Designing a minibinder for an N-acetyltransferase

The target is an N-acetyltransferase with this sequence: MEDFPRWAEAMAHESARFIGGPMAPEASWRGFMTVAGAWALTGVSMFSMIDKATGLWMGRIGPWRPEGWPGNEVGYGVHPEARGKGLAYEAAVAAMDYAFDVLDWPDVIHCIDPANVASQALASRLGSSLIGPTKLPPPYDHVSPDKWGQSREHWRAARRS

The starting binder has this sequence: MSEEDEARVVVFPLEGERVDVLRSGSELFLMPQNLYRRLKKSASSRKDAVRKIDEAYAEYVRRHGRKVVRRR

Predicted structure:
């Protein structure tokens, strides 16, 4: 199935430097299986972004709250082929609606490397604001991301105007 | 931006199971990893897999309307 090979391509690409990569396929397999395990055990995990015209896997996006996480995250990681096409924003809006309205989360965060301008721009476009520095649990305890976020009320108000 | 122009969250049965699939504008479906893999097992191509999802989505909307459903 083409999902893991494309996941591995995304994680091997230089753009993955902000999310624990670049990494070899053997290393990226663990993250892939962790997302699947979260679905199986909790029913809450990141979605696969599937291109409607081609059926290709284009990235991952959605709820992410593993043990020790600094909040209720909507996280995202797109395949290099999806960059610059607006697909990340389109998918993020759906994921935010899901987190707030299906999961009934009161707040959403995004953990973003301070150097990751593209992800900051996406968070800002969604209406999220910089909250401040945060920490991630092992094996990510060596990175120093910023936490961005917004409340459900803020999201709903912005979507109605 | 109106609700008609935004992605919709749909909860629908697929082979007797409730599966959360998100329609993200006109370009994407967002689906659990195992759903994508199961559809590939039963489909002759990637396009056929997506068509099956489109058909299931359309059938669900015909039966239930477009509603966001809280998980329990």
């Amino acid at each position: 199935m083409e999902d893991f090979p494309r996941w591995a391509e995304a994680m091997a690409h230089e753009s993955a430097r902000f999310i624990g990569g670049p990494m070899a396929p053997e290393a990226s397999w663990r993250g892939f299986m962790t997302v699947a395990g979260a679905w199986a055990l909790t029913g809450v995990s990141m979605f696969s972004m599937i291109d409607k015209a081609t059926g290709l896997w284009m990235g991952r996006i959605g709820p992410w709250r593993p043990e020790g996480w600094p909040g209720n995250e909507v996280g995202y990681g797109v395949h290099p082929e999806a960059r610059g096409k607006g697909l990340a924003y389109e998918a993020a809006v759906a994921a935010m609606d899901y987190a707030f309205d299906v999961l009934d989360w009161p707040d959403v965060i995004h953990c973003i490397d301070p150097a990751n301008v593209a992800s900051q721009a996406l968070a800002s476009r969604l209406g999220s604001s910089l909250i401040g520095p945060t920490k991630l649990p092992p094996p990510y305890d060596h990175v120093s991301p910023d936490k961005w976020g917004q409340s459900r009320e803020h999201w709903r108000a912005a979507r109605r105007s | 931006m109106s609700e008609e122009d935004e992605a919709r969250v749909v909860v629908f049965p697929l082979e007797g199971e409730r599966v959360d699939v998100l329609r993200s504008g006109s370009e994407l479906f967002l689906m659990p990893q195992n759903l994508y893999r199961r559809l590939k097992k039963s489909a002759s191509s990637r396009k056929d897999a997506v068509r099956k999802i489109d058909e299931a989505y359309a059938e669900y909307v015909r039966r239930h309307g477009r509603k966001v459903v809280r998980r329990r």

Every structure and outcome here is a computed prediction, and none rests on a binding measurement.

Compared with the incumbent, the best design so far, does the binder variant S24K+R71L improve predicted binding? No, it declines sharply. In the starting binder, loop residues S24 and R71 rest against the target's A94 and V102, respectively. The variant has no reliable placement on the target. A long lysine may fit poorly where serine sat, but the two substitutions cannot be judged separately.

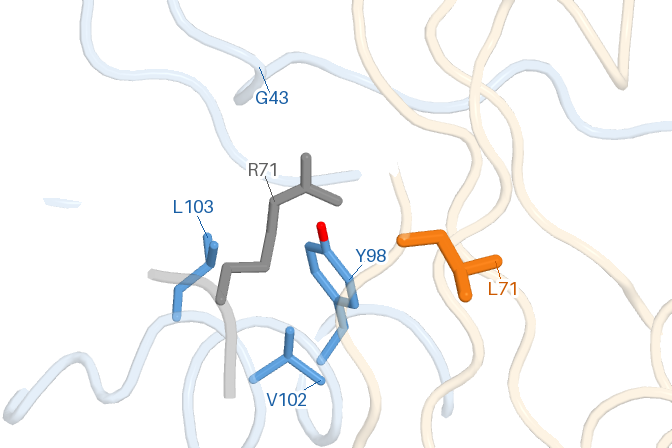
R71L is overlaid on the incumbent's pose near target Y98, V102 and L103, with the old side chain gray, the new one orange and target residues blue. Throughout, dashed lines are the polar contacts of just the one model drawn; the text counts only contacts that most of the models share.

Is the R46E variant a predicted improvement over the incumbent? No, it is on par. From the binder's second helix, R46 hydrogen-bonds to the backbone of target T54 and lies against G55 and L56. Glutamate keeps only the G55 contact and adds target M1. Since reversing the charge matters so little, that hydrogen bond is probably dispensable.

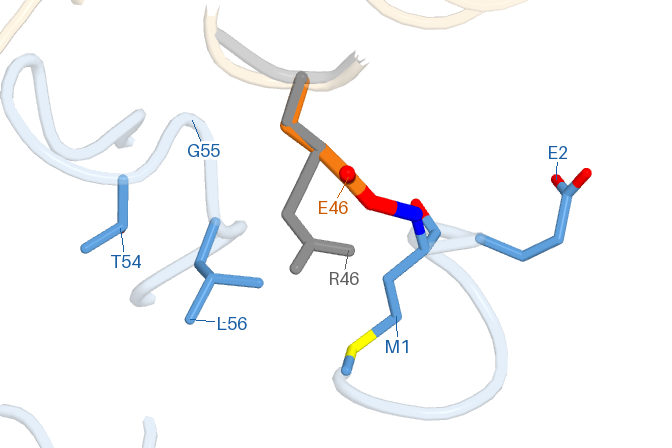
R46E is shown with target M1, E2, T54, G55 and L56.

Where does L22V+P32I land relative to the incumbent in predicted binding? Far below it. L22, on the binder's second strand, meets the target's F47, A94 and Y98, while P32, just past the third strand, sits against target W39 and F47. No dependable bound structure emerges. Valine shortens one hydrophobic contact and isoleucine removes proline's backbone constraint, so either could be responsible.

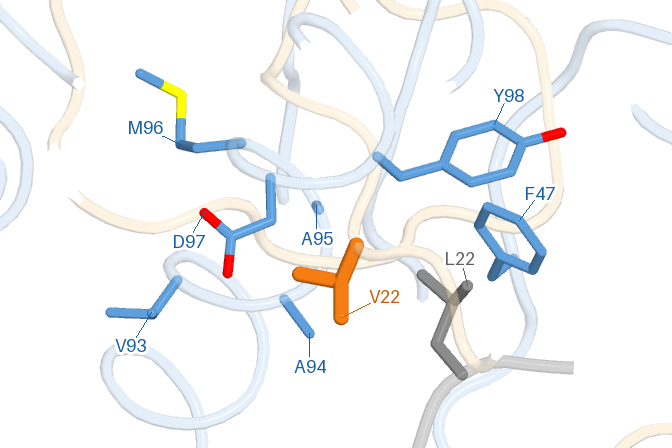
L22V is overlaid on the incumbent's pose near target F47, A94 and Y98.

Is F29I+V50S predicted to bind the target better than the incumbent? No, it is a step backward. F29, on the binder's third strand, pairs its backbone with target I50. Both its side chain and V50, on the binder's second helix, lean on target K52. The variant's pose is uncertain, but shrinking both residues might leave too little nonpolar surface for that lysine's hydrocarbon stem.

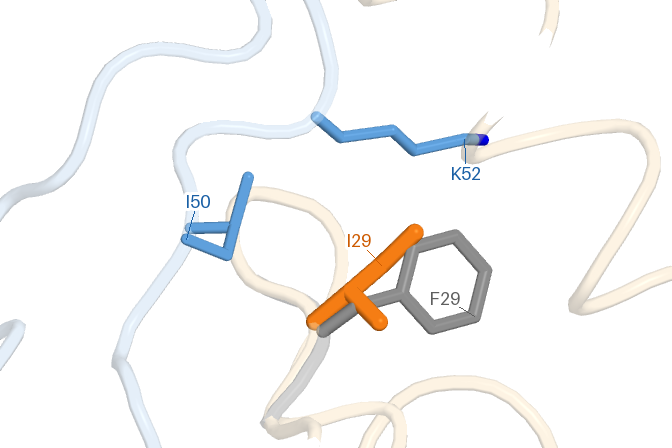
F29I is shown with target I50 and K52.

Does G25E+F29V improve on the incumbent's predicted binding? No, the two are about level. Valine preserves the backbone pairing with target I50 and the contact with K52. In the binder's loop, G25 grazes target E90, whereas glutamate grazes K52, and binder E27 stops packing against E90. An aromatic ring at position 29 is evidently not essential, at least alongside G25E.

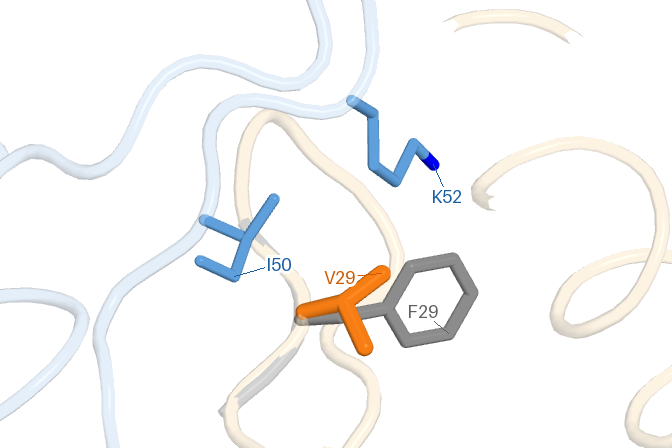
F29V is shown with target I50 and K52.

Is P32F an improvement over the incumbent? No, it is predicted to be a large step backward. The binder's compact proline lies against the target's aromatic W39 and F47, and with phenylalanine the binder finds no convincing pose. Another aromatic ring might seem a natural partner, but the space may be too tight, or the turn into the binder's first helix may depend on proline's rigidity.

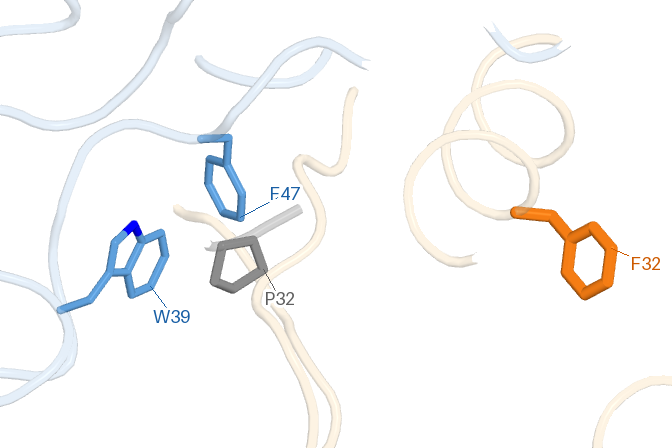
P32F is overlaid on the incumbent's pose beside target W39 and F47.

Where does K40L land relative to the incumbent? Above it in predicted binding, so it becomes the new incumbent. K40, on the binder's first helix, touches target M1, and leucine touches E2 instead. Leucine favors helices and is less flexible than lysine, which may help it settle against the target's N-terminus, though this small shift in contacts does not establish the cause.

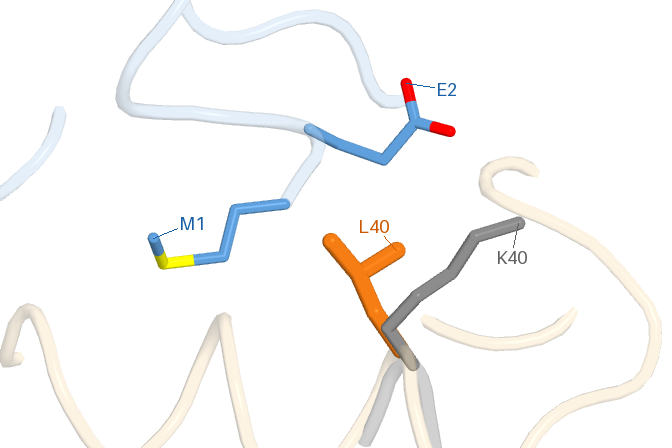
K40L is shown with target M1 and E2.

Is R71H predicted to improve on the incumbent? Yes, and it is carried forward with K40L. In the binder's C-terminal tail, arginine lies against target V102, while histidine makes no lasting contact. Elsewhere, binder Q33 gains contact with target V35. The gain has no clear local explanation, but the arginine's contact appears unnecessary.

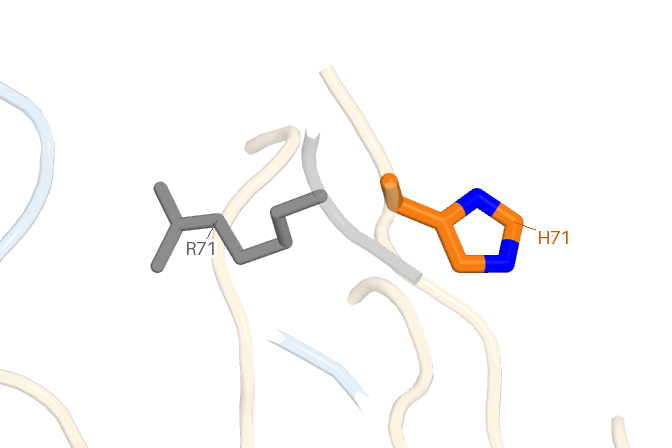
R71H is shown with the earlier binder overlaid on the new pose and no target residue near enough to draw.

Against the incumbent, does V50S+V68N improve predicted binding? No, it falls steeply. Binder V50 packs against target K52, whereas serine only brushes D51, K52 and G55. In the tail, V68 skims target D101 and V102, and asparagine has no steady partner. Binder V11 also loses target Y98, and new contacts, including a salt bridge from binder D54 to target K52, do not compensate. Both variants containing V50S fare worse, which suggests that valine is useful without isolating its effect.

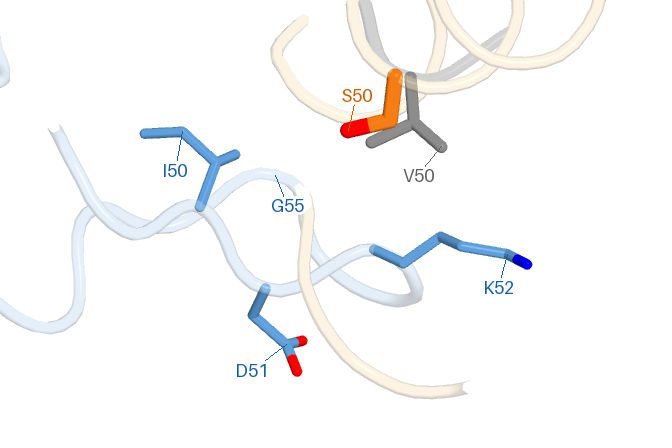
V50S is shown with target I50, D51, K52 and G55.

Is V9F+P32M a predicted improvement over the incumbent? No, it is much worse. V9, on the binder's first strand, fits against A94 and D97 on a target helix, and binder P32 meets target W39 and F47. With both enlarged, the binder cannot be placed with confidence. Phenylalanine may crowd the helix, but losing P32 could be enough, as P32F was on its own.

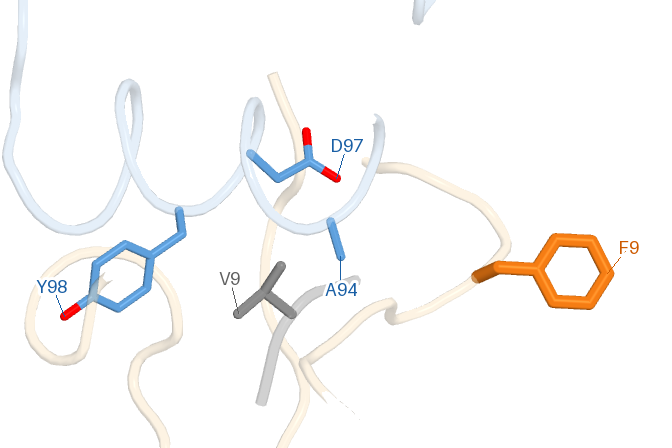
V9F is overlaid on the incumbent's pose near target A94, D97 and Y98.

Where does L30W fall relative to the incumbent in predicted binding? Well below it. From the binder's third strand, L30 reaches into a hydrophobic pocket formed by target F47, M49, I61 and A91. Tryptophan yields no trustworthy pose. Its double ring is probably too large for a space that leucine already fills.

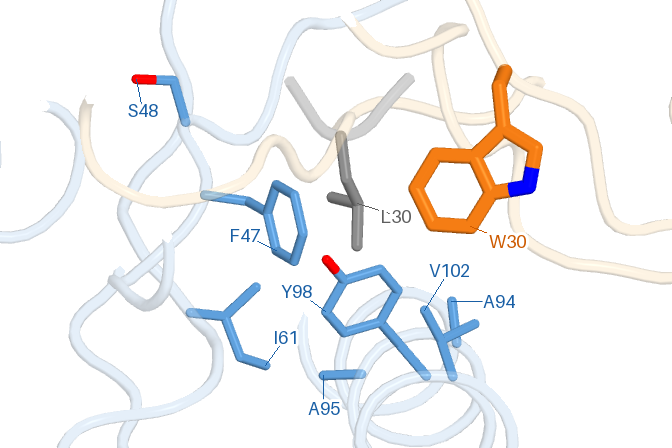
L30W is overlaid on the incumbent's pose near target F47, I61, A94 and Y98.

Is R8Q+L40Y predicted to bind better than the incumbent? No, it is a major step backward. Binder R8, in the N-terminal loop, lightly touches the target's acidic D97 and D101, and glutamine holds neither. L40 here contacts target M1, E2 and D3, while tyrosine keeps only M1 and E2. Binder Y36 loses target W57, and binder G25 and L28 lose backbone hydrogen bonds to target K52 and E90. Lost charge attraction or added bulk could each be the cause.

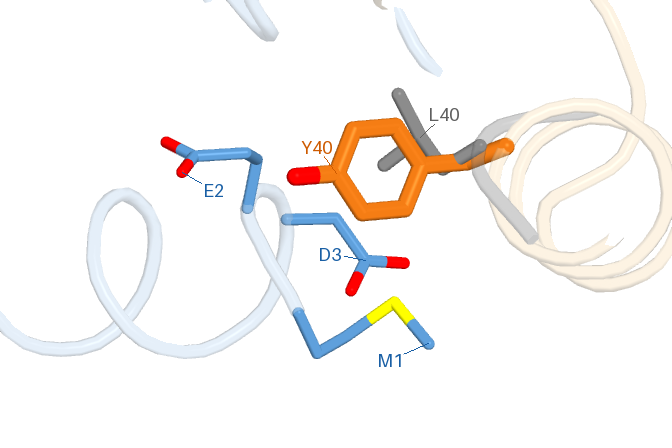
L40Y is shown with target M1, E2 and D3.

Does D20L+M31I improve predicted binding over the incumbent? Yes, greatly, and both substitutions join the incumbent. On the binder's second strand, D20 hydrogen-bonds to target Y98 and lies against it. Leucine gives up that bond but packs against both Y98 and F47, contacts that binder L22 relinquishes. Binder R18 now hydrogen-bonds to Y98, and binder R8 and V9 gain backbone hydrogen bonds to target D97. On the third strand, isoleucine keeps methionine's backbone pairing with target S48 and its contact with I50. Leucine plausibly suits the aromatic patch better than a charged aspartate, and beta-branched isoleucine may steady the strand, but neither can be credited alone.

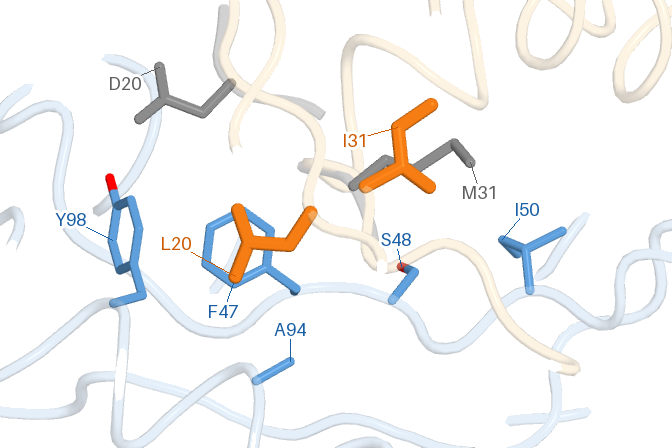
D20L and M31I are shown with target F47, S48, I50, A94 and Y98.

Is E27H an improvement over the incumbent? No, the prediction puts them on par. E27, in the loop before the binder's third strand, sits close to the target's likewise negative D51. Histidine removes that pairing, retains the contacts with target K52, L87 and E90, and adds a hydrogen bond to E90, while binder S26 loses its own bond to E90. These changes may cancel, or the repulsion may have been minor.

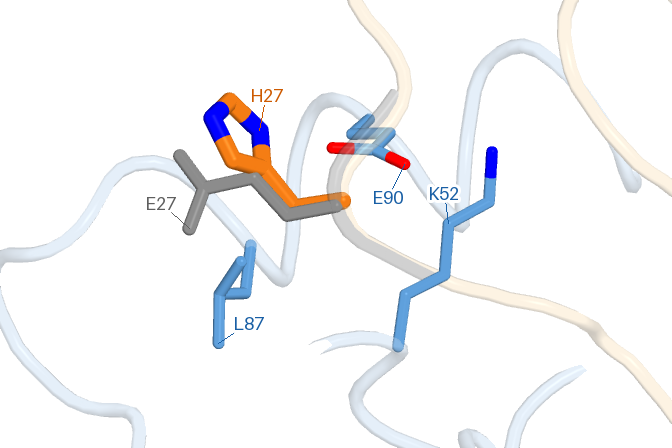
E27H is shown with target K52, L87 and E90.

Where does L28M+F29I land relative to the incumbent? Below it in predicted binding. L28, on the binder's third strand, contacts target M49, L87 and E90. Methionine reaches I50, D51 and M58 as well, but loses E90, including a backbone hydrogen bond. Isoleucine at 29 keeps phenylalanine's partners. Farther away, the bonds from binder R8 and V9 to target D97 disappear, as does binder L22's contact with target V93. Together, the substitutions may ease the binder off this helix.

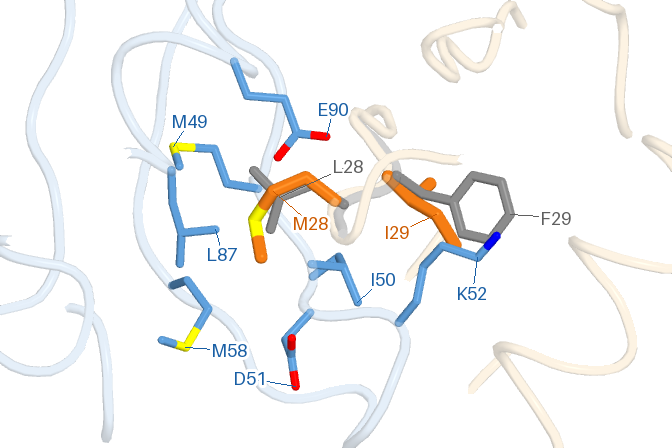
L28M and F29I are shown with target M49, I50, D51, K52, M58, L87 and E90.

Is E4S predicted to improve on the incumbent? No, the two are roughly equal. Near the binder's N-terminus, E4 has no steady partner, and serine only grazes target R159 and R160. Binder E6 gains a backbone hydrogen bond to R159, while binder E27 approaches the like-charged target E90. Position 4 seems too peripheral to matter much.

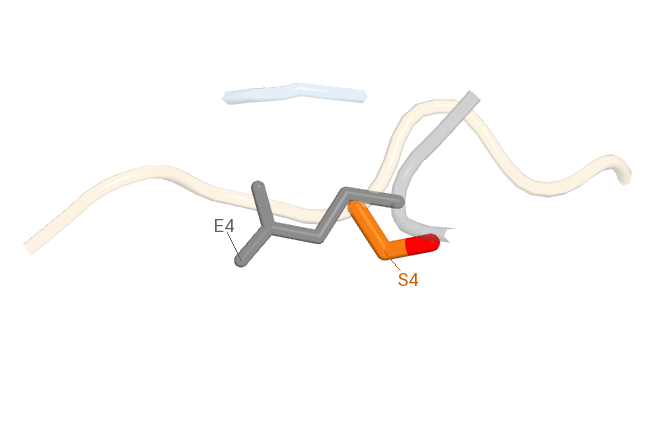
E4S is shown with no target residue near enough to draw.

Compared with the incumbent, does I31H improve predicted binding? No, it drops markedly. Histidine retains the backbone pairing with target S48 and the contact with I50, so the local partners do not explain the loss. However, binder R8 and V9 lose their bonds to target D97, R8 nears the positive target R159, and binder L28 loses target M49. A polar ring may sit less well against I50 than isoleucine or methionine does, shifting the wider interface.

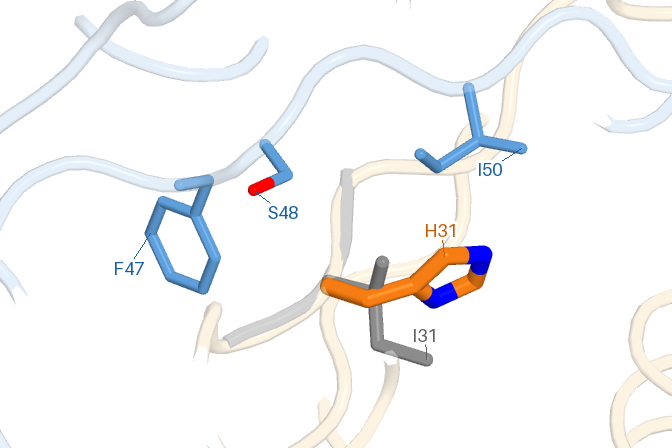
I31H is shown with target F47, S48 and I50.

Is F29M a predicted improvement over the incumbent? No, it is a step backward. Methionine keeps the backbone pairing with target I50 and the contact with K52, and also packs against I50. Binder R18 and N34 gain contacts, but binder R8, V9 and L22 lose their links to target D97 and V93. A flexible side chain may support the strand less well than phenylalanine or the valine tolerated earlier.

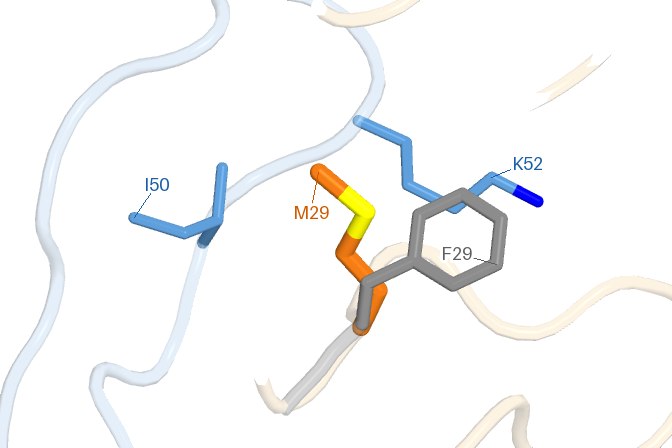
F29M is shown with target I50 and K52.

The best design overall carries D20L+M31I+K40L+R71H. It is predicted to bind far better than the starting binder, with a confidently modelled interface.

Its sequence is: MSEEDEARVVVFPLEGERVLVLRSGSELFLIPQNLYRRLLKSASSRKDAVRKIDEAYAEYVRRHGRKVVRHR

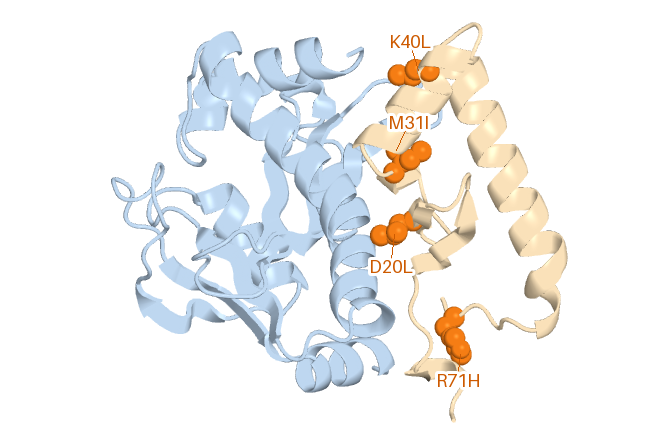
The final complex is shown with the target pale blue, the binder pale orange and the substituted side chains as orange spheres.

The predictions favor a binder that pairs with the target's exposed strand, using the backbones of positions 27, 29 and 31 to meet target K52, I50 and S48. Around that pairing they favor nonpolar side chains of the right size: leucine at 30 in the pocket by target F47, M49, I61 and A91, proline at 32 against W39 and F47, and isoleucine at 31 against I50. Phenylalanine at 29 and valine at 50 flank target K52, although valine at 29 is tolerated together with G25E.

The favored design also holds the target helix running through E90 to Y98. It uses leucines at 20, 22 and 28, valine at 9, a hydrogen bond from R18 to target Y98, and backbone bonds from positions 8 and 9 to target D97. At the edges, leucine at 40 and histidine at 71 are preferred, while positions 4, 27 and 46 each tolerate a change of charge.

The predictions argue against tryptophan at 30, replacing the proline at 32, histidine at 31 and methionine at 29, and more tentatively against serine at 50. They also discourage gaining local contacts at the cost of the hold on target D97.